Side-chain swaps in a minibinder against a TIGR01244 family protein

The site on this TIGR01244 family protein from Rhizobiaceae poses a mixed chemical problem. Its helices display greasy side chains beside an arginine, while its glycine-rich loops offer bare backbone and acidic groups. A binder has to cover the nonpolar surface without stranding polar groups away from water. The structures and binding effects described here, however plausible, are computed rather than measured.

Target sequence: MQVRDITPNFHVTGQLRPADISKAAEAGYCAVICMRPDGEGWGQPKFSEIEAAGKASNIAVHYIPVGGPAVPMEQARKLRALLNETEGPVLAFCASGQRCAGLYQMAQQFGG

Starting design, an 80-residue helical minibinder: QSLAERLLGLTKEDIEEIKALAKELGLPLWYVFWYVLDLKGYEGDEEKRREILRSLRRTARRFKSGDESEEERMREFLEQ

Backbone model:
Amino acid sequence: MQVRDITPNFHVTGQLRPADISKAAEAGYCAVICMRPDGEGWGQPKFSEIEAAGKASNIAVHYIPVGGPAVPMEQARKLRALLNETEGPVLAFCASGQRCAGLYQMAQQFGG
Amino acid sequence: QSLAERLLGLTKEDIEEIKALAKELGLPLWYVFWYVLDLKGYEGDEEKRREILRSLRRTARRFKSGDESEEERMREFLEQ
């Protein structure tokens, strides 16, 4: 799992599998955010599988899809609200992590 | 230097690519922006980059007009 720290409390990575969610919980993440819309790539786990893994590991899992018809400012507001309610490190993922980083920066500039 | 350049490390070349693709495909800047971010995540993987561009072109044929205020905000993000 190649993780990039955008801030001490917001980290990004590429596609996670359900098994990686328990590892995120063990690493001390308070929440995981799935930012990859379902149906994007071959062999991509559905969000429902990631959500189920979160329940099994007692870690919050959120869905804030970025790409396709998702409106960027709407998603930035959701991310900002979630981060304001969360104390501790959060791990976000999409295909490569680049959309996660982009949405984070928009949330800091425009997410109010 | 725009917010996109400062905050995301996009080059002026990246920003011109976003504008050029949006114009070519008749898509909003905010739509194309995400695909260009994906392309940067796959530098050196030409097969994945071709898949991303193919997907973008495919969706262009079905896209209907979006939110104009969102487009204005994206333009400011890319140009401020």

At the start, binder helix 3 sets Trp34 among target Val66, Gly67, Pro72, Arg99, Gly102, Leu103 and Met106, while binder Asp38 forms a salt bridge with target Arg99. Helices 1 and 5 supply further contacts. Each mutant is made from, and compared with, the working design, meaning the best so far. Residues belong to the binder unless marked as the target's.

In the L7M, Y31R, G41A mutant, predicted recognition of the target is about equal to that of the working design. Met7 in helix 1 lies against target Gln105 and Gln109, as leucine does. In helix 3, Arg31 trades the ring's contact with target Gly68 for a hydrogen bond to its backbone, and Ala41, like glycine, only grazes target Ser96 and Gln98. The exchanges seem roughly even, and none is kept.

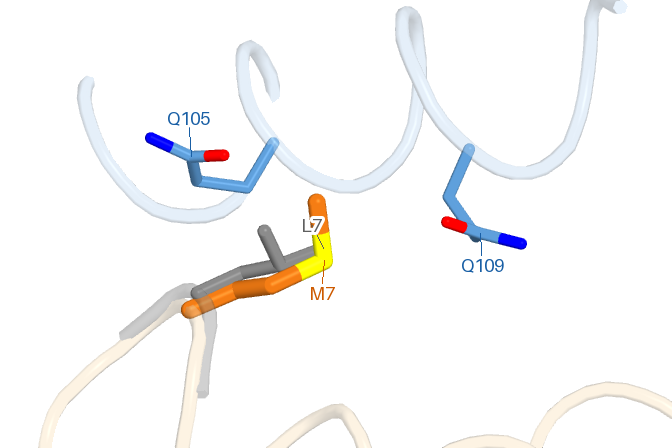
L7M beside target Gln105 and Gln109, with the old side chain gray, the new one orange and target residues blue. Each close-up shows one of several predicted models, with close polar atoms joined by dashes; the text counts only contacts that most of the models share.

In the G66V mutant, the modelled bond with the target is about as strong as in the working design. Neither glycine nor valine makes lasting contact from this loop position, so the added nonpolar bulk apparently has nothing to cover. Gly66 stays.

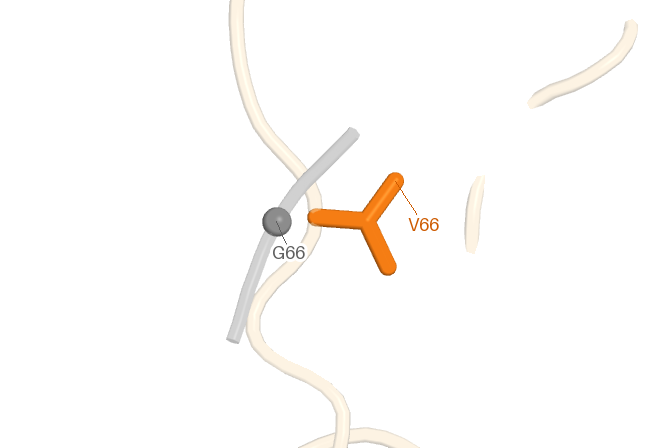
G66V, with no target residue near enough to draw.

With L37Y, this binder is predicted to grip the target about the same. Leu37 in helix 3 only brushes target Gln98, Arg99 and Gly102, whereas the larger tyrosine rests against them. Other contacts come and go, with Trp34 losing target Pro72, which may offset the ring's extra reach. The swap is set aside.

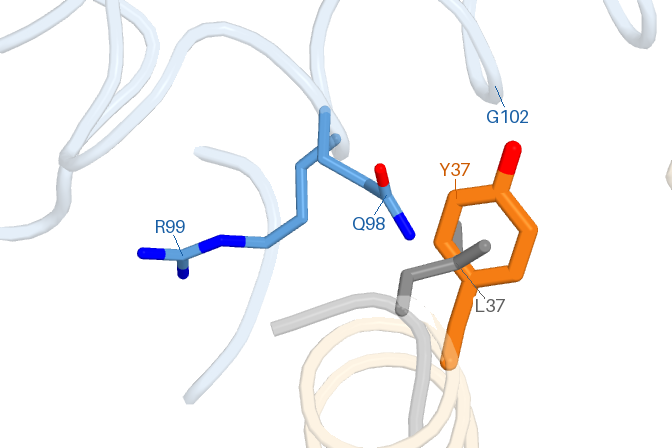
L37Y with target Gln98, Arg99 and Gly102.

Checked Y31H in silico; it looks like a wash. Histidine keeps a ring against target Gly68 and adds a hydrogen bond to its backbone. As with arginine here, the new bond brings no evident benefit, perhaps because it merely replaces one to water. Tyr31 remains.

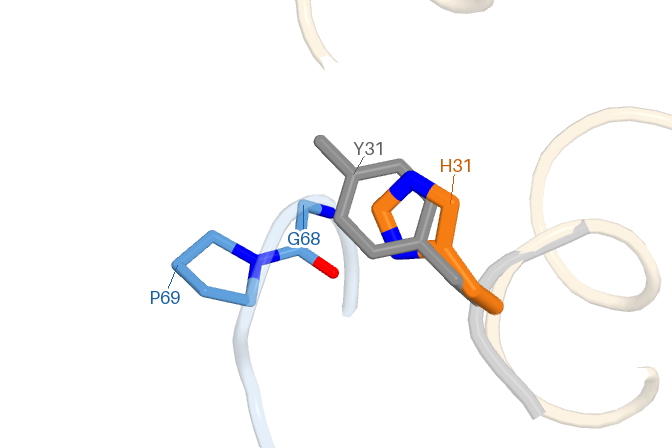
Y31H next to target Gly68 and Pro69.

In the L7A, E70R mutant, computed recognition is poorer than in the working design. The mutant cannot be placed reliably on the target, so only the old contacts offer clues. Alanine shortens the side chain that meets target Gln105 and Gln109. Arginine reverses the charge of Glu70 in helix 5, which lies along target Val71, Pro72 and Met73 and hydrogen-bonds to that methionine's backbone. Either could be costly, and both are dropped.

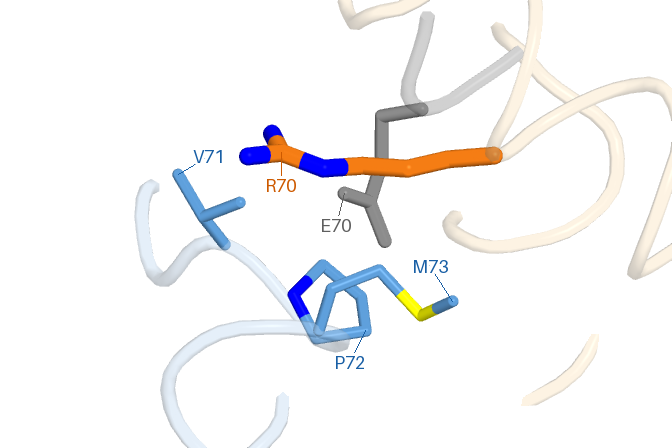
E70R with target Val71, Pro72 and Met73.

In the L7F, L8V, E70D mutant, the predicted bond with the target is weaker than in the working design. Its position on the target is again uncertain. Phenylalanine adds bulk to helix 1, and valine shortens Leu8, which touches target Gly102 and Gln105. Asp70 keeps the charge but may fall short of the target Met73 backbone. The causes cannot be separated, and nothing carries forward.

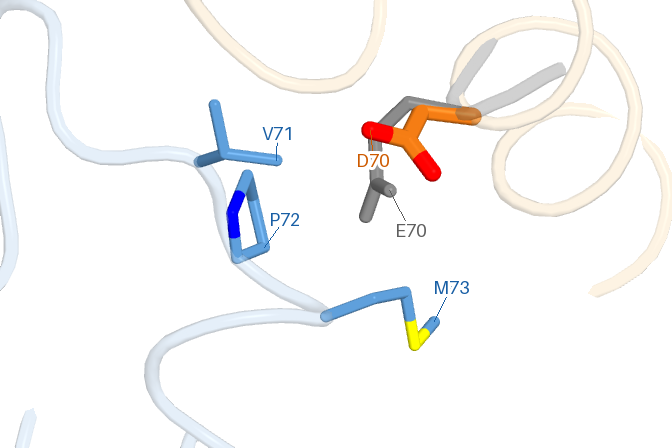
E70D near target Val71, Pro72 and Met73, with the mutant laid onto the earlier design's pose.

With F33Y, W34Y and D38E, this binder is expected to grip the target worse. No dependable arrangement of the complex emerges. All three swaps lie in helix 3, where Phe33 skims target Met106. Tyr34 may bring a hydroxyl into the tryptophan's largely nonpolar pocket, and the longer Glu38 may misalign the salt bridge to target Arg99. The working design stands.

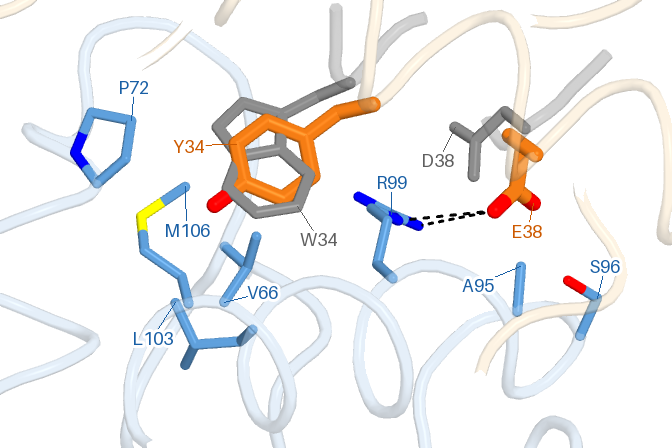
W34Y and D38E among target residues including Val66, Pro72, Arg99 and Met106.

Checked F77I in silico; binding looks about unchanged. Phe77 in helix 5 leans on target Met106 and Phe110, while isoleucine holds only the latter. A smaller hydrophobic side chain seems adequate here but offers no advantage, so Phe77 stays.

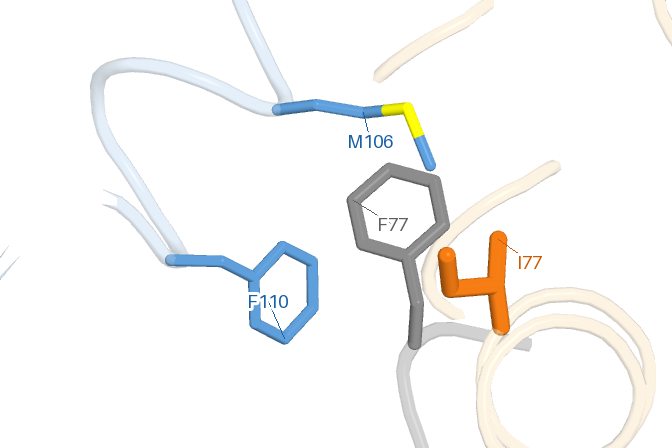
F77I beside target Met106 and Phe110.

In the T59M mutant, predicted recognition is greatly improved over the working design. Thr59 in helix 4 has no stable contact, but methionine reaches target Pro37, Glu40 and Gly68. Its long, flexible, nonpolar side chain plausibly fills the space between two target loops that threonine cannot span. Tyr35 also settles against target Glu40, and Tyr31 against target Pro69. As the only swap, T59M earns the credit and enters the working design.

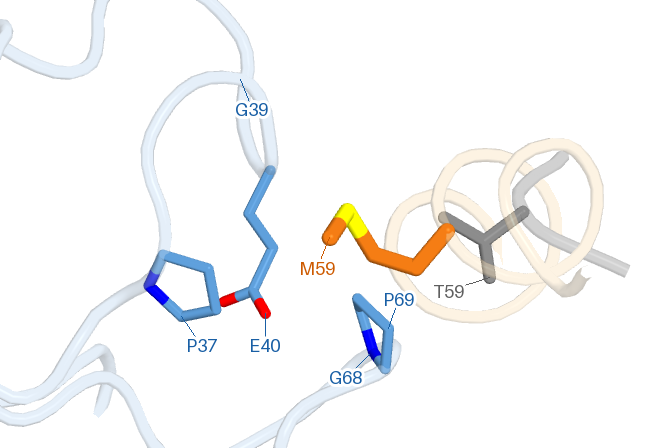
T59M near target Pro37, Glu40 and Gly68, with the old binder laid onto the new pose.

In the L8G, R73Y mutant, the computed bond with the target is far weaker than in the working design. In helix 5, Tyr73 keeps arginine's contact with target Met73 and adds target Met106 and Phe110. Gly8, however, gives up leucine's hold on target Gly102 and Gln105, and Trp34 loses target Gly102 and Met106. Glycine may leave a gap and loosen helix 1, though the tyrosine could share the blame. Both are discarded.

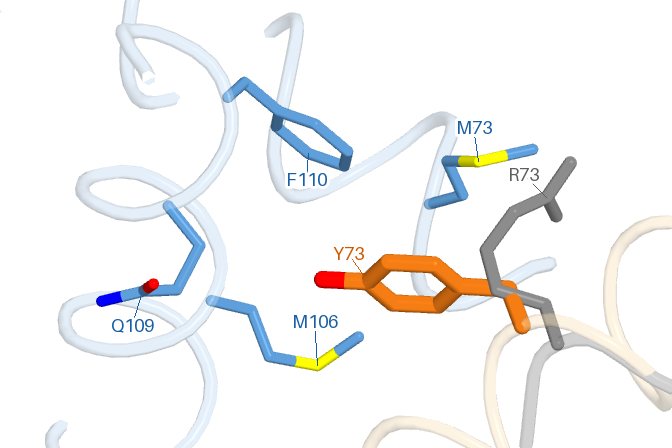
R73Y with target Met73, Met106, Gln109 and Phe110.

With I18V, this binder is predicted to grip the target better. Position 18 in helix 2 has no sustained target contact before or after. Elsewhere, Leu7 meets target Gln105, Leu37 meets target Gln98, and Arg73 meets target Phe110. Trimming a carbon may let the helices settle differently, but no direct contact explains the gain. Val18 is kept.

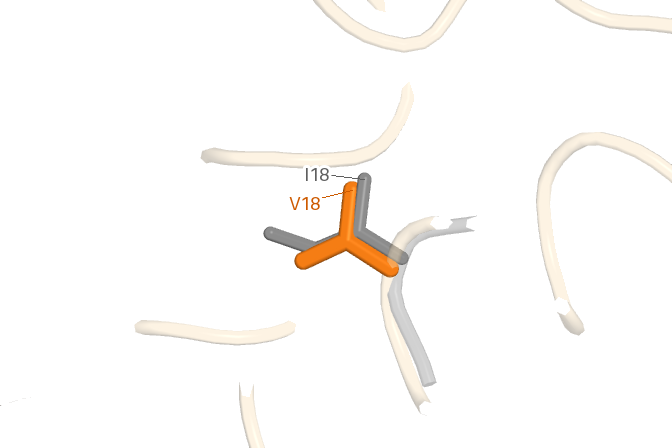
I18V, with no target residue within drawing distance.

Checked D67N with Q80V in silico; the pair looks like a binder upgrade. Both sit in loops. Asn67 grazes target Val71 just as aspartate does, and position 80 stays out of steady contact. The pair removes a negative charge and adds a nonpolar end, but the contacts do not account for the result. Both join the working design.

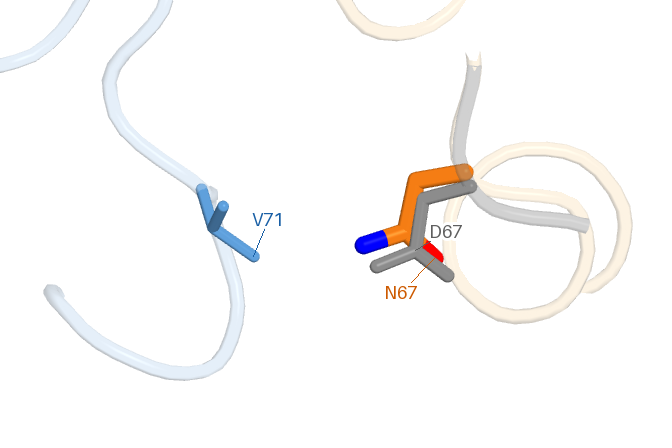
D67N next to target Val71.

In the D38S, R62I mutant, modelled recognition is far poorer than in the working design. Binder Asp38 has a salt bridge to target Arg99 and a hydrogen bond to target Ser96, whereas serine offers only a hydrogen bond to that arginine. In helix 4, Ile62 loses the hydrogen bond from Arg62 to the backbone of the target's own Asp38. These polar losses probably outweigh removing a negative charge near target Glu40. Neither swap is retained.

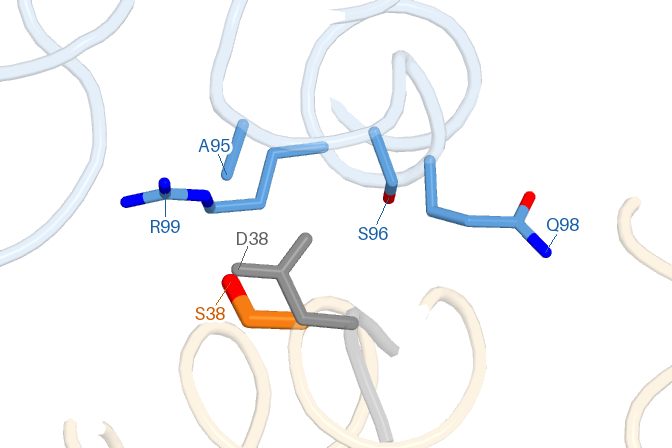
D38S with target Ala95, Ser96, Gln98 and Arg99.

In the Y31F, R58M, E70D mutant, the predicted bond with the target is much weaker than in the working design. Phe31 keeps target Gly68 but lets go of target Pro69. Met58 in helix 4 cannot replace arginine's hydrogen bond to the target Glu40 backbone. Asp70 loses target Pro72 and the bond to the target Met73 backbone. Since position 31 tolerates other side chains earlier, the lost hydrogen bonds are the likelier cause. All three are dropped.

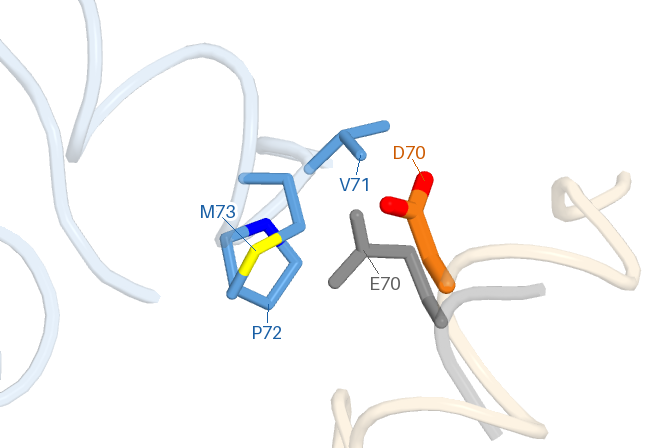
E70D beside target Val71, Pro72 and Met73.

With L37M, S55Y and E70S, this binder is expected to grip the target far worse. Met37 slackens leucine's contact with target Gln98. In helix 4, Tyr55 lies against target Gly39 and Glu40 but forfeits serine's hydrogen bond to the latter's backbone. Ser70 retains only target Val71. Added bulk seems a poor substitute for well-placed hydrogen bonds, although no swap is isolated. The working design is unchanged.

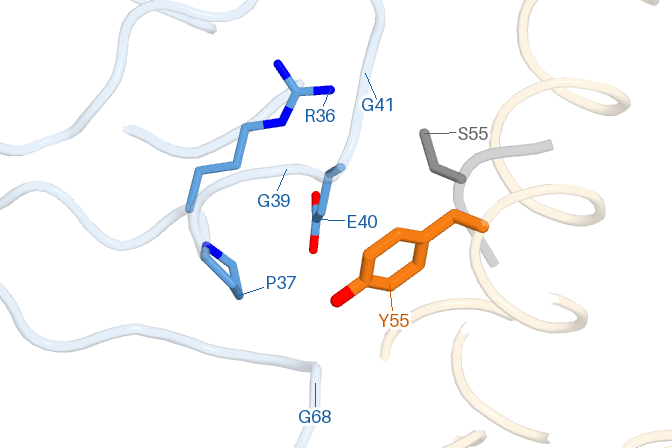
S55Y among target residues including Pro37, Gly39 and Glu40.

Checked F33Y, Y35W and I52T together in silico; they look like a large binder downgrade. Tyr35 in helix 3 hydrogen-bonds to target Glu40 and the target Gly68 backbone, linking two loops. Tryptophan, lacking the hydroxyl, still touches the glutamate but makes neither bond. Tyr33 loses phenylalanine's contact with target Met106, and Thr52 loses isoleucine's faint touch on target Ala95. The broken link is a plausible contributor, and none of the swaps is kept.

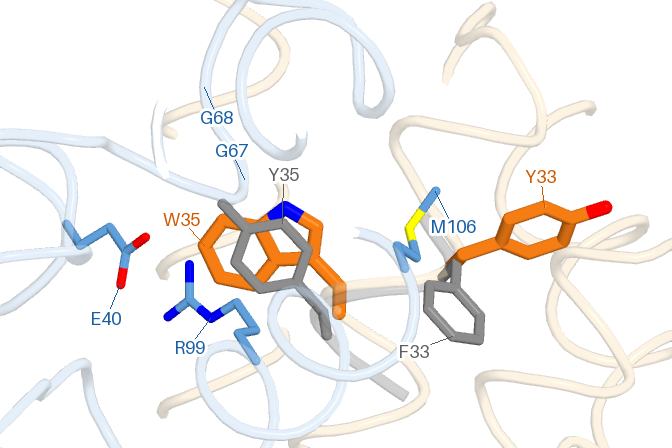
Y35W and F33Y with target Glu40, Gly67, Gly68, Arg99 and Met106.

In the R58V, M59N mutant, computed recognition is poorer than in the working design. Val58 loses the hydrogen bond to the target Glu40 backbone, and the short, polar Asn59 abandons target Pro37, Glu40 and Gly68. Tyr35 also parts from that glutamate. Asparagine, like threonine, seems unable to stand in for methionine, though the valine confounds the comparison. Arg58 and Met59 stay.

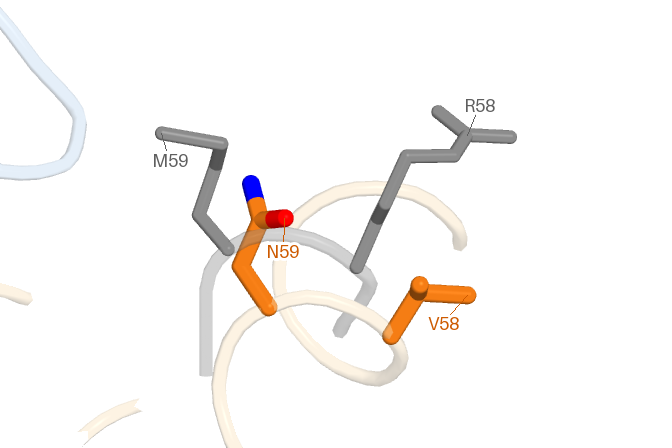
M59N and R58V, with the old binder laid onto the new pose and no target residue close enough to draw.

In the W34F, L39M, E79D mutant, the predicted bond with the target is stronger than in the working design. Phe34 keeps all the tryptophan's partners except target Gly67. Position 39 in helix 3 and position 79 in a loop make no lasting contact before or after. Binder Asp38 gains contact with target Ala95 and a backbone hydrogen bond to target Ser96, and no longer sits near the like charge of target Glu40. The smaller ring may let helix 3 seat more comfortably, but the credit belongs to the group, and all three are kept.

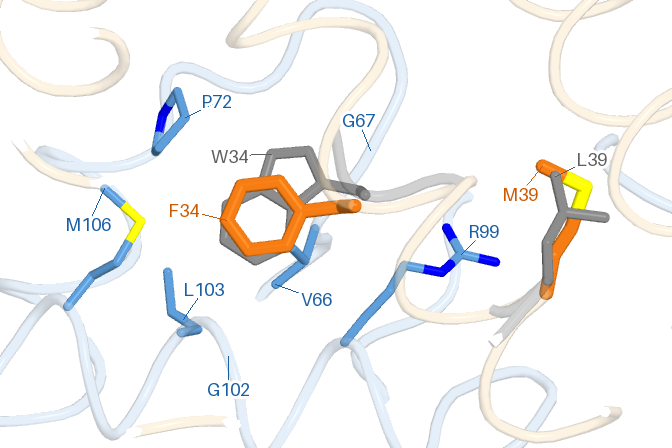
W34F and L39M with target residues including Val66, Pro72, Arg99, Leu103 and Met106.

The W34F, L39M, E79D mutant is the best design overall, predicted to bind far better than the start. It carries I18V, W34F, L39M, T59M, D67N, E79D and Q80V, and its interface is modelled with confidence.

Final sequence: QSLAERLLGLTKEDIEEVKALAKELGLPLWYVFFYVLDMKGYEGDEEKRREILRSLRRMARRFKSGNESEEERMREFLDV

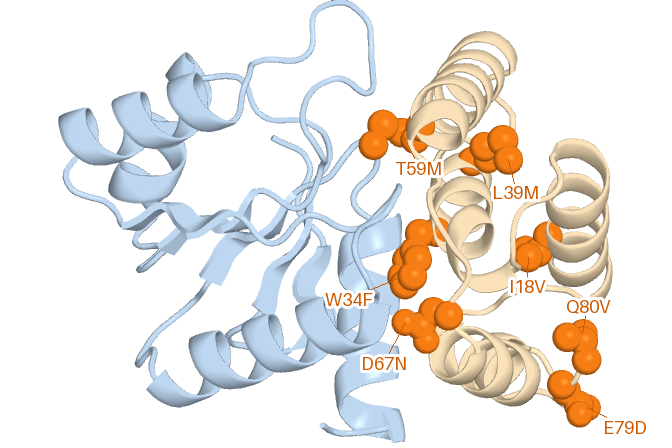
The whole final complex, with the target pale blue, the binder pale orange and side chains that differ from the start as orange spheres.

For this target, the predictions favor a nonpolar center flanked by precisely placed polar groups. Binder position 34 suits phenylalanine or tryptophan against target Val66, Pro72, Leu103 and Met106. Position 59 favors a long nonpolar side chain reaching target Pro37, Glu40 and Gly68, and methionine there gives the clearest single gain. Leucines at 7 and 8 and a hydrophobic residue at 77 extend the covered surface.

The favored polar set is Asp38 facing target Arg99 and Ser96, Tyr35 linking target Glu40 and Gly68, and Glu70 reaching the target Met73 backbone. Binder Ser55, Arg58 and Arg62 hold the backbone of the target's acidic loop. The evidence for these comes from combined swaps, so their individual worth is uncertain.

The predictions argue against combinations that shorten or reverse the charge of Glu70, shrink Leu8, put tyrosine at 33 or strip away those hydrogen bonds. Extra contact at 31 or 37 brings no clear gain, while modest swaps away from the interface, such as I18V, can improve predicted binding.